# Fitting a nanobody to an aromatic patch on RlmB

This site on the bacterial 23S rRNA methyltransferase RlmB poses a mixed chemical problem: a tryptophan and a phenylalanine lie among acidic side chains, lysines and exposed backbone. A binder has to cover the rings while offering partners to the polar groups it shields from water.

Target sequence: MVKNKVHNKNIRKDNIFQVHGYNNCLPLLKKSQYEIIRIDILDQKKDYFASTVDFQKYSHCLRLLNKNDFYNKHESIRSQGIVVQFKGPIIKEIRNYKAVNSNSCLLILDNIEDPQNVGQIIRTAECAGINGIVFPSHNSFKVSNTIINVSQGAFLNMPLYEVTNISTTILDLKKNDHWVIGIENSIEAKLWSQLDYTGHIAIVVGSEGKGIRKKVIEHCDFLGNIPMQGDVNSLNVSAAVSAILFERLRQIKFKG

Starting nanobody (VHH): QVQLVETGGGLVQPGGSLRLSCTASGFTFSDYAMNWVRQAPGKGLEWLSGIRQKGSSAYYADSVKGRFTISRDNAKNTLYLQMNSLQPDDTAVYFCARLLRPYYPGGEGYWGQGTQVTVSS

Predicted starting complex, target first:
């Protein structure tokens, strides 16, 4: 009457993903937390990849494909001669988040849906050296091949935290001594460059058209706006994130 | 009922120091950020400093940075402001406040009665 039980405890949904190109694939193959399902390498480039990919380690799932087979299989992507299919956790849980360094920043994405913008935001966040990205499980993007490929390998180094409720997450961050800054055009907002982005913070950005939801704004400690001089009345959200995160980096590294 | 009671004000000579205290009751003190705000004679409210729930993170207005230190003791439900290098233009009523937003002290919040600080020779 004894059955073998499979312990599937605490594993988040592990979708199968595919990445392509040098910047996504080579760092991925050096990580230990992902199961590599398949590596397709263009045979004409085998010598190019032999110095960076351990062909022996991956002999069970690595294929060298001739030109016709490779491009017939991968015709719709700019692969640079390498495509990797993998499985593993990309989304992490966040609970009772406590910063351990003197400076810490989480970026909170309120109702951001466009995969191109999200991939670019992940790339920018990694370049700017922040500690993670928070997004809601509903009315938001879903992690996809588009997002992780646009990130150009940055997804490997940028924690992605899916949460049920942004407002509850903000309250928990405040209880763990984070200050919350919303980027929003409002009468209460200060100029974005006049806010202090040092210490333990979270930065909230919303969609280009609707901004940050009212319930989320109500939990922000500070509001900042990025002023605009032209006739266009909104800035692309990826560009806004770049402006904010590099102002933060300037304050931390170069005196603000 | 939220109550905030400030103590420690008084007369001090230029260059001197004072320590203000604020005793909180009627709410779970450790669940809220706390603030010091002042109002000089004939002037509006000036936010000075805010401190996060556990006391490990604080922000200061430029006018007091380096001279004033905010702190809190959650076991005693008490907020502190250590004021050093006081000058005559620091003369004001100093308020303890639980504010919705630190930069906007005229907005929603709970306030103490204030304590007078006078800096003069």
């Amino acid at each position: 009457m004894v059955k073998n039980k499979v312990h599937n405890k605490n594993i988040r949904k592990d979708n199968i993903f595919q990445v392509h190109g040098y910047n996504n694939c080579l760092p991925l193959l050096k990580k230990s937390q992902y199961e590599i399902i398949r590596i397709d390498i263009l045979d004409q480039k085998k010598d190019y990849f032999a110095s960076t990919v351990d062909f022996q380690k991956y002999s069970h799932c690595l294929r060298l494909l001739n030109k016709n087979d490779f491009y017939n299989k991968h015709e719709s992507i700019r692969s640079q001669g390498i495509v990797v299919q993998f499985k593993g956790p990309i989304i992490k849980e966040i609970r009772n988040y406590k910063a351990v360094n003197s400076n810490s920043c989480l970026l909170i994405l309120d109702n951001i849906e466009d995969p191109q913008n999200v991939g670019q935001i992940i790339r920018t966040a990694e370049c700017a050296g922040i500690n993670g990205i928070v997004f809601p499980s509903h009315n938001s993007f879903k992690v996809s091949n588009t997002i992780i490929n646009v990130s150009q390998g940055a997804f490997l180094n940028m924690p992605l935290y899916e949460v049920t409720n942004i407002s509850t997450t903000i309250l928990d961050l405040k209880k763990n001594d984070h200050w919350v800054i919303g980027i929003e055009n409002s009468i209460e907002a200060k100029l974005w460059s006049q806010l202090d982005y040092t210490g333990h913070i979270a930065i909230v950005v919303g969609s280009e058209g609707k901004g940050i939801r009212k319930k989320v704004i109500e939990h922000c400690d500070f509001l900042g706006n990025i002023p605009m001089q032209g006739d266009v009345n909104s800035l692309n959200v990826s560009a806004a994130v770049s402006a904010i995160l590099f102002e933060r980096l300037r304050q931390i590294k170069f005196k603000g | 009922q939220v109550q905030l009671v400030e103590t420690g004000g008084g007369l001090v000579q230029p260059g001197g120091s004072l320590r203000l205290s604020c005793t909180a009751s009627g709410f779970t003190f450790s669940d809220y950020a706390m603030n010091w705000v002042r109002q000089a004679p004939g002037k509006g409210l000036e936010w000075l400093s805010g401190i996060r729930q556990k006391g490990s993170s604080a922000y200061y207005a430029d006018s007091v940075k380096g001279r004033f230190t905010i702190s809190r003791d959650n076991a005693k439900n008490t907020l502190y402001l250590q004021m050093n290098s006081l000058q005559p233009d620091d003369t004001a009523v100093y308020f303890c406040a639980r504010l919705l937003r630190p930069y906007y002290p005229g907005g929603e919040g709970y306030w103490g009665q204030g304590t007078q600080v006078t800096v003069s020779s």

All structures and binding outcomes here are computational estimates, and none has been measured. Residues are numbered sequentially along each chain, without an antibody numbering scheme. Each trial makes one or more substitutions in the best design so far, the incumbent, and is compared with it. The starting nanobody meets the target through its CDR2 and CDR3 loops.

## CDR2 and the target's aspartates

What happens when a substitution in CDR2 takes Tyr59 to Arg? Predicted binding is stronger, and this design becomes the incumbent. Like tyrosine, arginine lies against the target's Trp179, Asp196 and Phe222, but it trades a hydrogen bond to the Asp196 backbone for a salt bridge with that residue and a hydrogen bond to the Thr198 backbone. Adding a complementary charge while keeping the packing probably explains the gain, even though the binder's Arg101 loses a hydrogen bond to target Cys220.

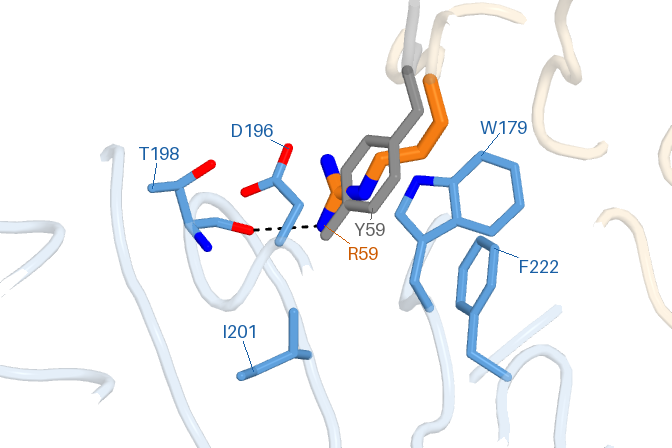
Tyr59 to Arg, with the old side chain in gray, the new one in orange, and target residues including Trp179, Asp196, Thr198 and Phe222 in blue. The close-ups each come from a single predicted structure, whose polar contacts are dashed; a bond that most other predictions lack is treated as absent in the text.

How does Lys54 to Leu, also in CDR2, fare? Computed binding is about the same, so the incumbent stays. Leucine removes a positive charge near the target's Lys98 but gives up a hydrogen bond to its Asn176, while the packing and backbone hydrogen bond to target Asp177 persist. The relief and the loss may cancel.

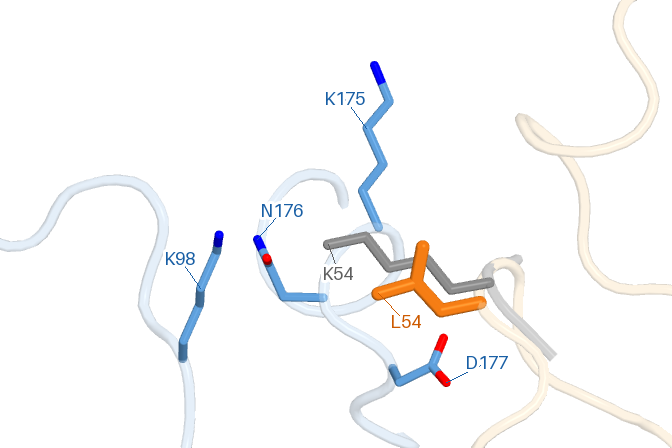
Lys54 to Leu beside target Lys98, Lys175, Asn176 and Asp177.

What comes of combining Gln53 to Ser, Lys54 to Arg and Arg59 to Tyr in CDR2? The combination underperforms in silico and is dropped. Ser53 hydrogen-bonds to the target backbone at Lys174, Lys175 and Asp177, but Arg54 lacks the bond to target Asn176, and Tyr59 forfeits the salt bridge to target Asp196. The binder's Arg52 also loses its salt bridge to target Asp221. The first trial suggests a cost for Tyr59, though this one cannot separate the substitutions.

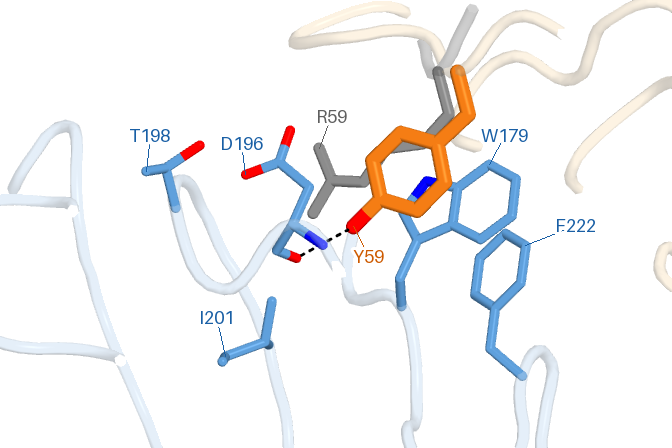
Arg59 to Tyr among target Trp179, Asp196, Thr198 and Phe222.

## CDR3 near the target's Phe222 and Glu218

What does Tyr103 to Phe do in CDR3? The modelled interaction is essentially unchanged, and tyrosine is kept. Tyrosine rests on the target's Lys190 and Phe222, whereas phenylalanine contacts its Glu188, Asp221, Phe222 and Leu223. The hydroxyl seems dispensable, and the wider contact brings no evident benefit.

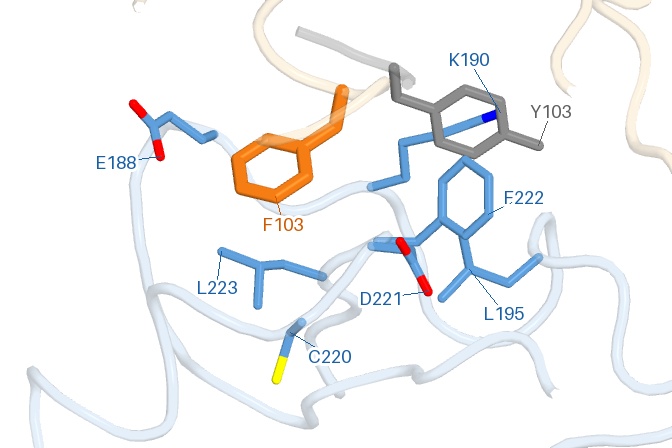
Tyr103 to Phe with target Glu188, Lys190, Asp221, Phe222 and Leu223.

And Leu100 to Arg, in the same loop? Predicted binding holds level, so the substitution is not adopted. Leucine only grazes the target's Glu218, while arginine lies against it and forms a salt bridge, and the binder's Arg101 regains its bond to the target's Cys220 backbone. An ion pair may earn little once both partners have shed water.

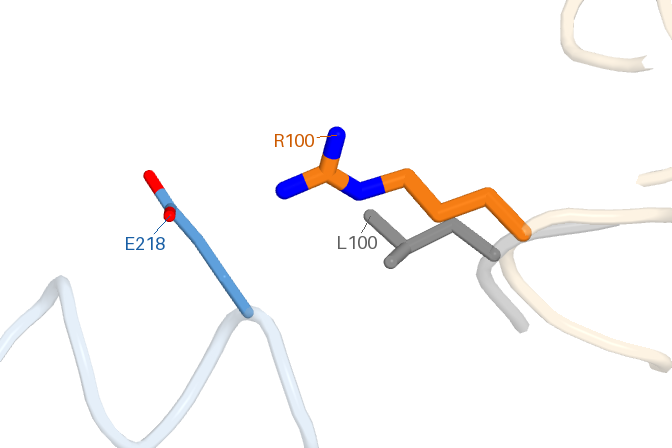
Leu100 to Arg next to target Glu218.

## Around the target's Trp179 and Glu188

How does the interface respond to Gly50 to Tyr in CDR2? Computed binding goes down, and glycine remains. Glycine hardly reaches the target's Trp179, whereas tyrosine packs against it and hydrogen-bonds to target Asp221. The binder's Ser57 also gains contact with that tryptophan. These added contacts do not explain the decline.

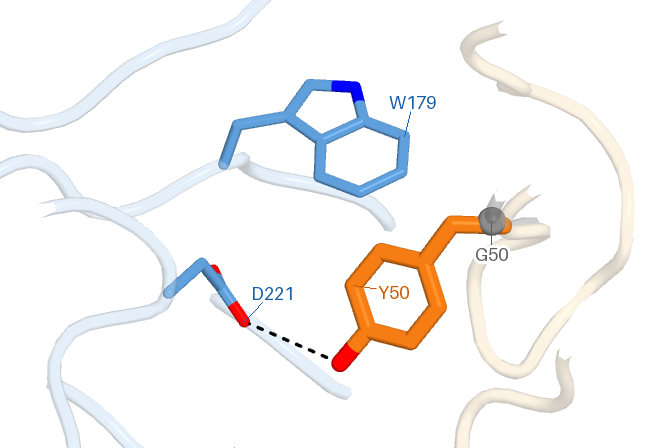
Gly50 to Tyr with target Trp179 and Asp221.

What follows from Arg52 to Tyr, further along CDR2? Predicted binding is far weaker, so the incumbent stands. Tyrosine makes hydrogen bonds to the target's Trp179 and His200, but lacks arginine's salt bridge to target Asp221 and its contact with target Lys174. The binder's Gln53 and Lys54 also lose hydrogen bonds to target Asp177 and Asn176, respectively. A rigid ring here may disturb the neighboring stretch of loop.

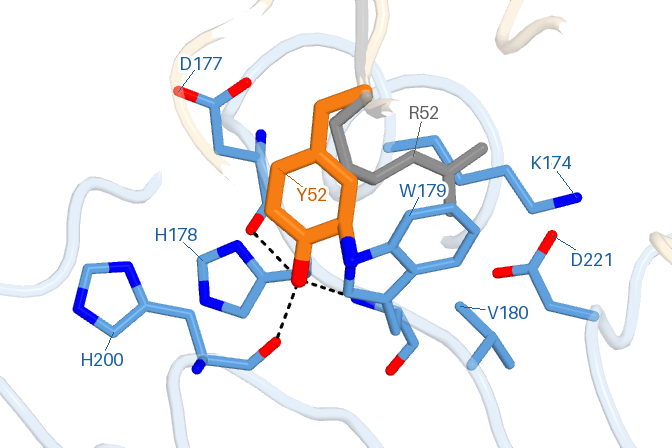
Arg52 to Tyr amid target Lys174, Asp177, Trp179, His200 and Asp221.

What is the joint effect of Ile51 to His and Ala58 to Met in CDR2, with Tyr103 to Leu in CDR3? The set is computed to be roughly neutral and is not carried forward. Binder positions 51 and 58 only brush target Trp179 before and after, and leucine keeps tyrosine's contacts with target Lys190 and Phe222. Backbone hydrogen bonding to target Asp177 shifts from the binder's Gln53 and Lys54 to Ser57, perhaps an even exchange.

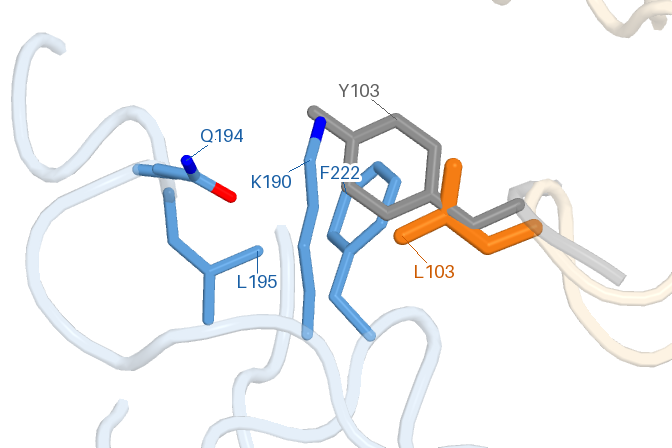
Tyr103 to Leu near target Lys190, Leu195 and Phe222.

Where does Tyr104 to Ala in CDR3 leave the design? It performs about as well in silico, and the incumbent is retained. Tyrosine leans on the target's Glu188 and hydrogen-bonds to its backbone, while alanine scarcely reaches it. Those contacts apparently contribute little.

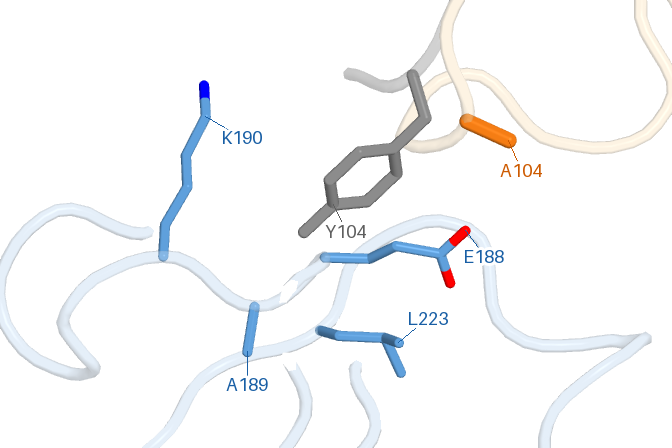
Tyr104 to Ala beside target Glu188, Ala189 and Lys190.

What follows from Arg52 to Ser in CDR2? The modelled interaction gets stronger, making this the incumbent. Serine gives up the salt bridge to target Asp221 but hydrogen-bonds to target Asp177 and still touches target Trp179. The binder's Ala33, in CDR1, and Ser57 now settle against that tryptophan, and its Lys54 switches a hydrogen bond from target Asn176 to the Lys175 backbone. A small residue plausibly lets the loops close in where arginine or tyrosine would not. The lost salt bridge alone is therefore unlikely to explain the Tyr52 result.

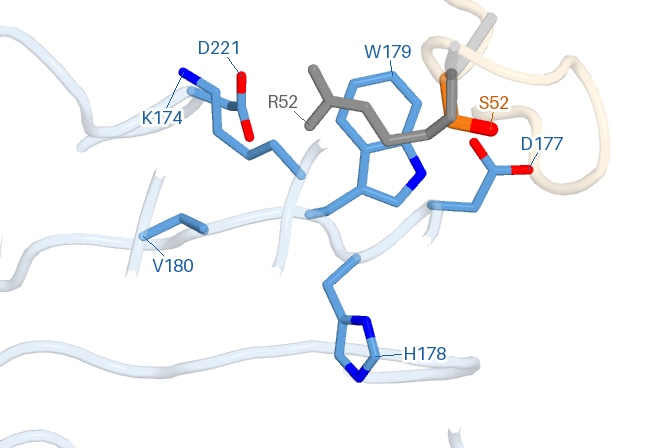
Arg52 to Ser with target Asp177, His178, Trp179 and Asp221.

## Both loops across the aromatic patch

How do Arg59 to Ile in CDR2 and Arg101 to Pro and Pro102 to Ala in CDR3 fare together? Computed binding goes down sharply, and all three are discarded. In the incumbent, Arg59 and Arg101 form salt bridges with the target's Asp196 and Glu188, respectively, and Pro102 rests on its Phe222. The variant cannot be placed reliably on the target, so its contacts are unknown. Losing both charges could matter, as could moving a proline within the loop.

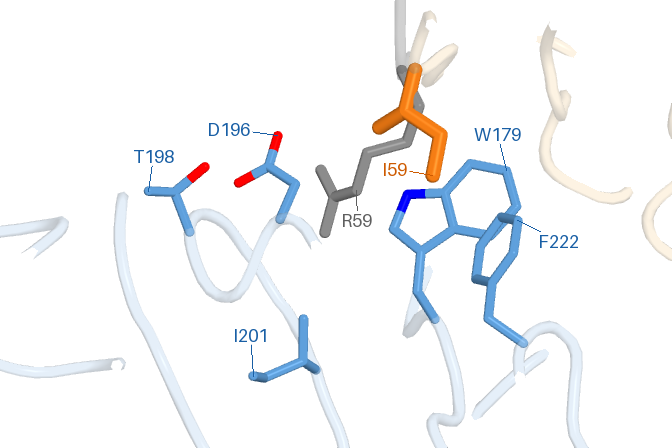
Arg59 to Ile with target Trp179, Asp196 and Phe222.

What about Arg59 to Tyr, Arg101 to Trp and Tyr103 to Asp, across the same loops? This set is computed to be strongly unfavorable, leaving the incumbent in place. No dependable bound arrangement emerges. The same arginines are removed, and a carboxylate replaces a ring that lay on the target's Lys190, Leu195 and Phe222. A more negative binder may suit this acidic surface poorly, but no single substitution can be blamed.

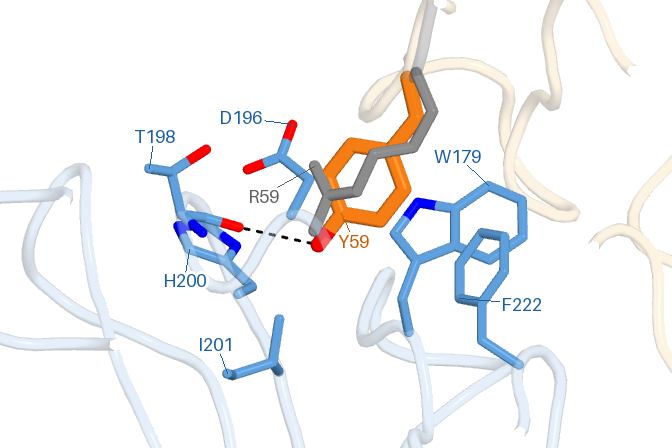
Arg59 to Tyr near target Trp179, Asp196, His200 and Phe222.

What results when Gly50 to Tyr and Ser52 to Val in CDR2 join Pro102 to Lys in CDR3? The design underperforms by a wide margin in silico and is set aside. Valine lacks the hydroxyl that Ser52 can offer target Asp177, while tyrosine adds bulk where glycine skimmed target Trp179, and lysine brings charge where proline met target Phe222. Crowding is possible, but the modelled complex is too uncertain to show a cause.

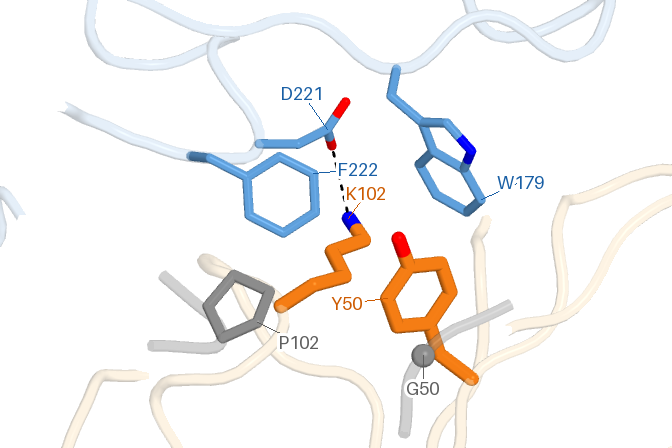
Pro102 to Lys and Gly50 to Tyr with target Trp179, Asp221 and Phe222.

What does Ile51 to Val do by itself in CDR2? Predicted binding hardly moves, and isoleucine stays. Either side chain makes only glancing contact with the target's Trp179. The binder's Lys65 is no longer close to the like-charged target Lys255, with no apparent benefit.

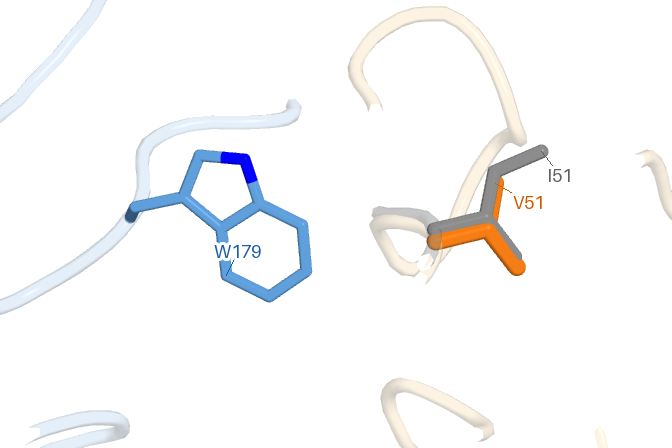
Ile51 to Val beside target Trp179.

## CDR3 along the target's Asp221 to Leu223

How does Tyr103 to Asn in CDR3 compare with the incumbent? The modelled interaction is much the same, so the incumbent continues. Asparagine keeps contact with the target's Lys190 and Phe222 but not its Leu195, and the binder's Pro102 picks up contact with target Asp221. An aromatic ring again appears unnecessary at position 103.

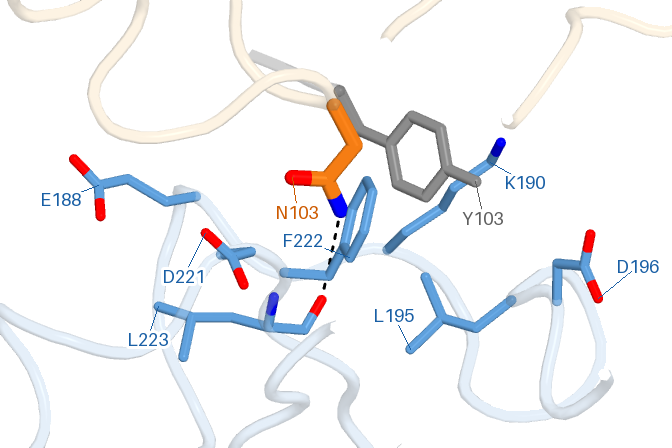
Tyr103 to Asn among target Lys190, Leu195, Asp221 and Phe222.

What happens when CDR3 takes Leu100 to Arg, Pro102 to Leu and Tyr103 to Asn together? The design outperforms the incumbent in silico and replaces it. Where proline touched only the target's Phe222, Leu102 also reaches its Trp179 and Asp221 and makes a backbone-to-backbone hydrogen bond with Asp221. Unlike proline, leucine has an amide hydrogen to donate. Asn103 adds a hydrogen bond to the target's Leu223 backbone, while Arg100, like the leucine before it, stays at the fringe. The binder's Arg101 shifts its packing from target Glu188 to Phe222.

Closer pairing with the target backbone may explain the gain. Arg100 and Asn103 were each neutral alone, the former in an earlier incumbent, but Leu102 is never tested alone, so the credit belongs to the combination.

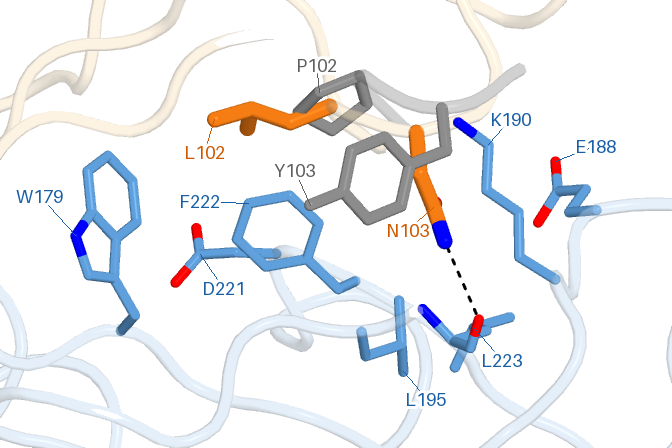
Tyr103 to Asn and Pro102 to Leu with target Trp179, Asp221, Phe222 and Leu223.

## The whole interface

The best design overall carries Arg52 to Ser, Tyr59 to Arg, Leu100 to Arg, Pro102 to Leu and Tyr103 to Asn. Its predicted binding is far stronger than the starting nanobody's, and its interface is modelled with confidence.

Final sequence: QVQLVETGGGLVQPGGSLRLSCTASGFTFSDYAMNWVRQAPGKGLEWLSGISQKGSSARYADSVKGRFTISRDNAKNTLYLQMNSLQPDDTAVYFCARLRRLNYPGGEGYWGQGTQVTVSS

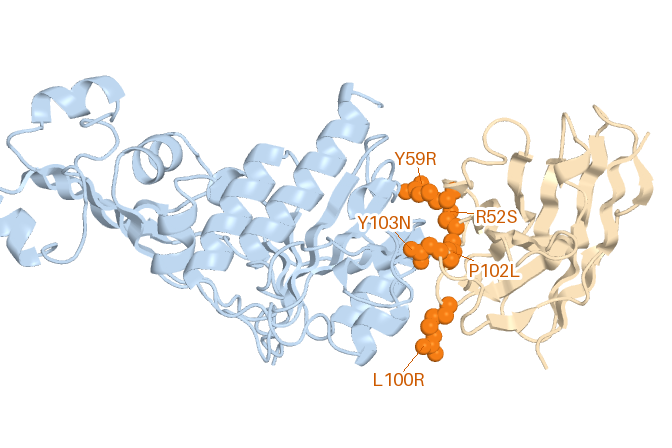
The final complex, with the target in pale blue, the binder in pale orange and the side chains that differ from the start as orange spheres.

In CDR2, the predictions favor a small polar serine at position 52, with binder residues 52 to 54 and 56 hydrogen-bonding to the target's Asp177, and Ala33 of CDR1 joining Ser57 against target Trp179. At binder position 59 they favor arginine, which both covers the aromatic patch and pairs with target Asp196.

In CDR3, the favored arrangement keeps Arg101 paired with target Glu188, although that arginine is never varied alone. It combines a hydrophobic Leu102 across the target's Trp179 and Phe222 with hydrogen bonds from Leu102 and Asn103 to the target backbone. Binder positions 51, 54, 100, 103 and 104 tolerate the single substitutions tried.

The predictions argue against tyrosine at binder position 50 or 52, and against combinations that remove both Arg59 and Arg101. Extra contacts alone do not ensure a computed gain: the models appear to favor loops that sit close around the target's two aromatic side chains while pairing with the carboxylates and backbone beside them.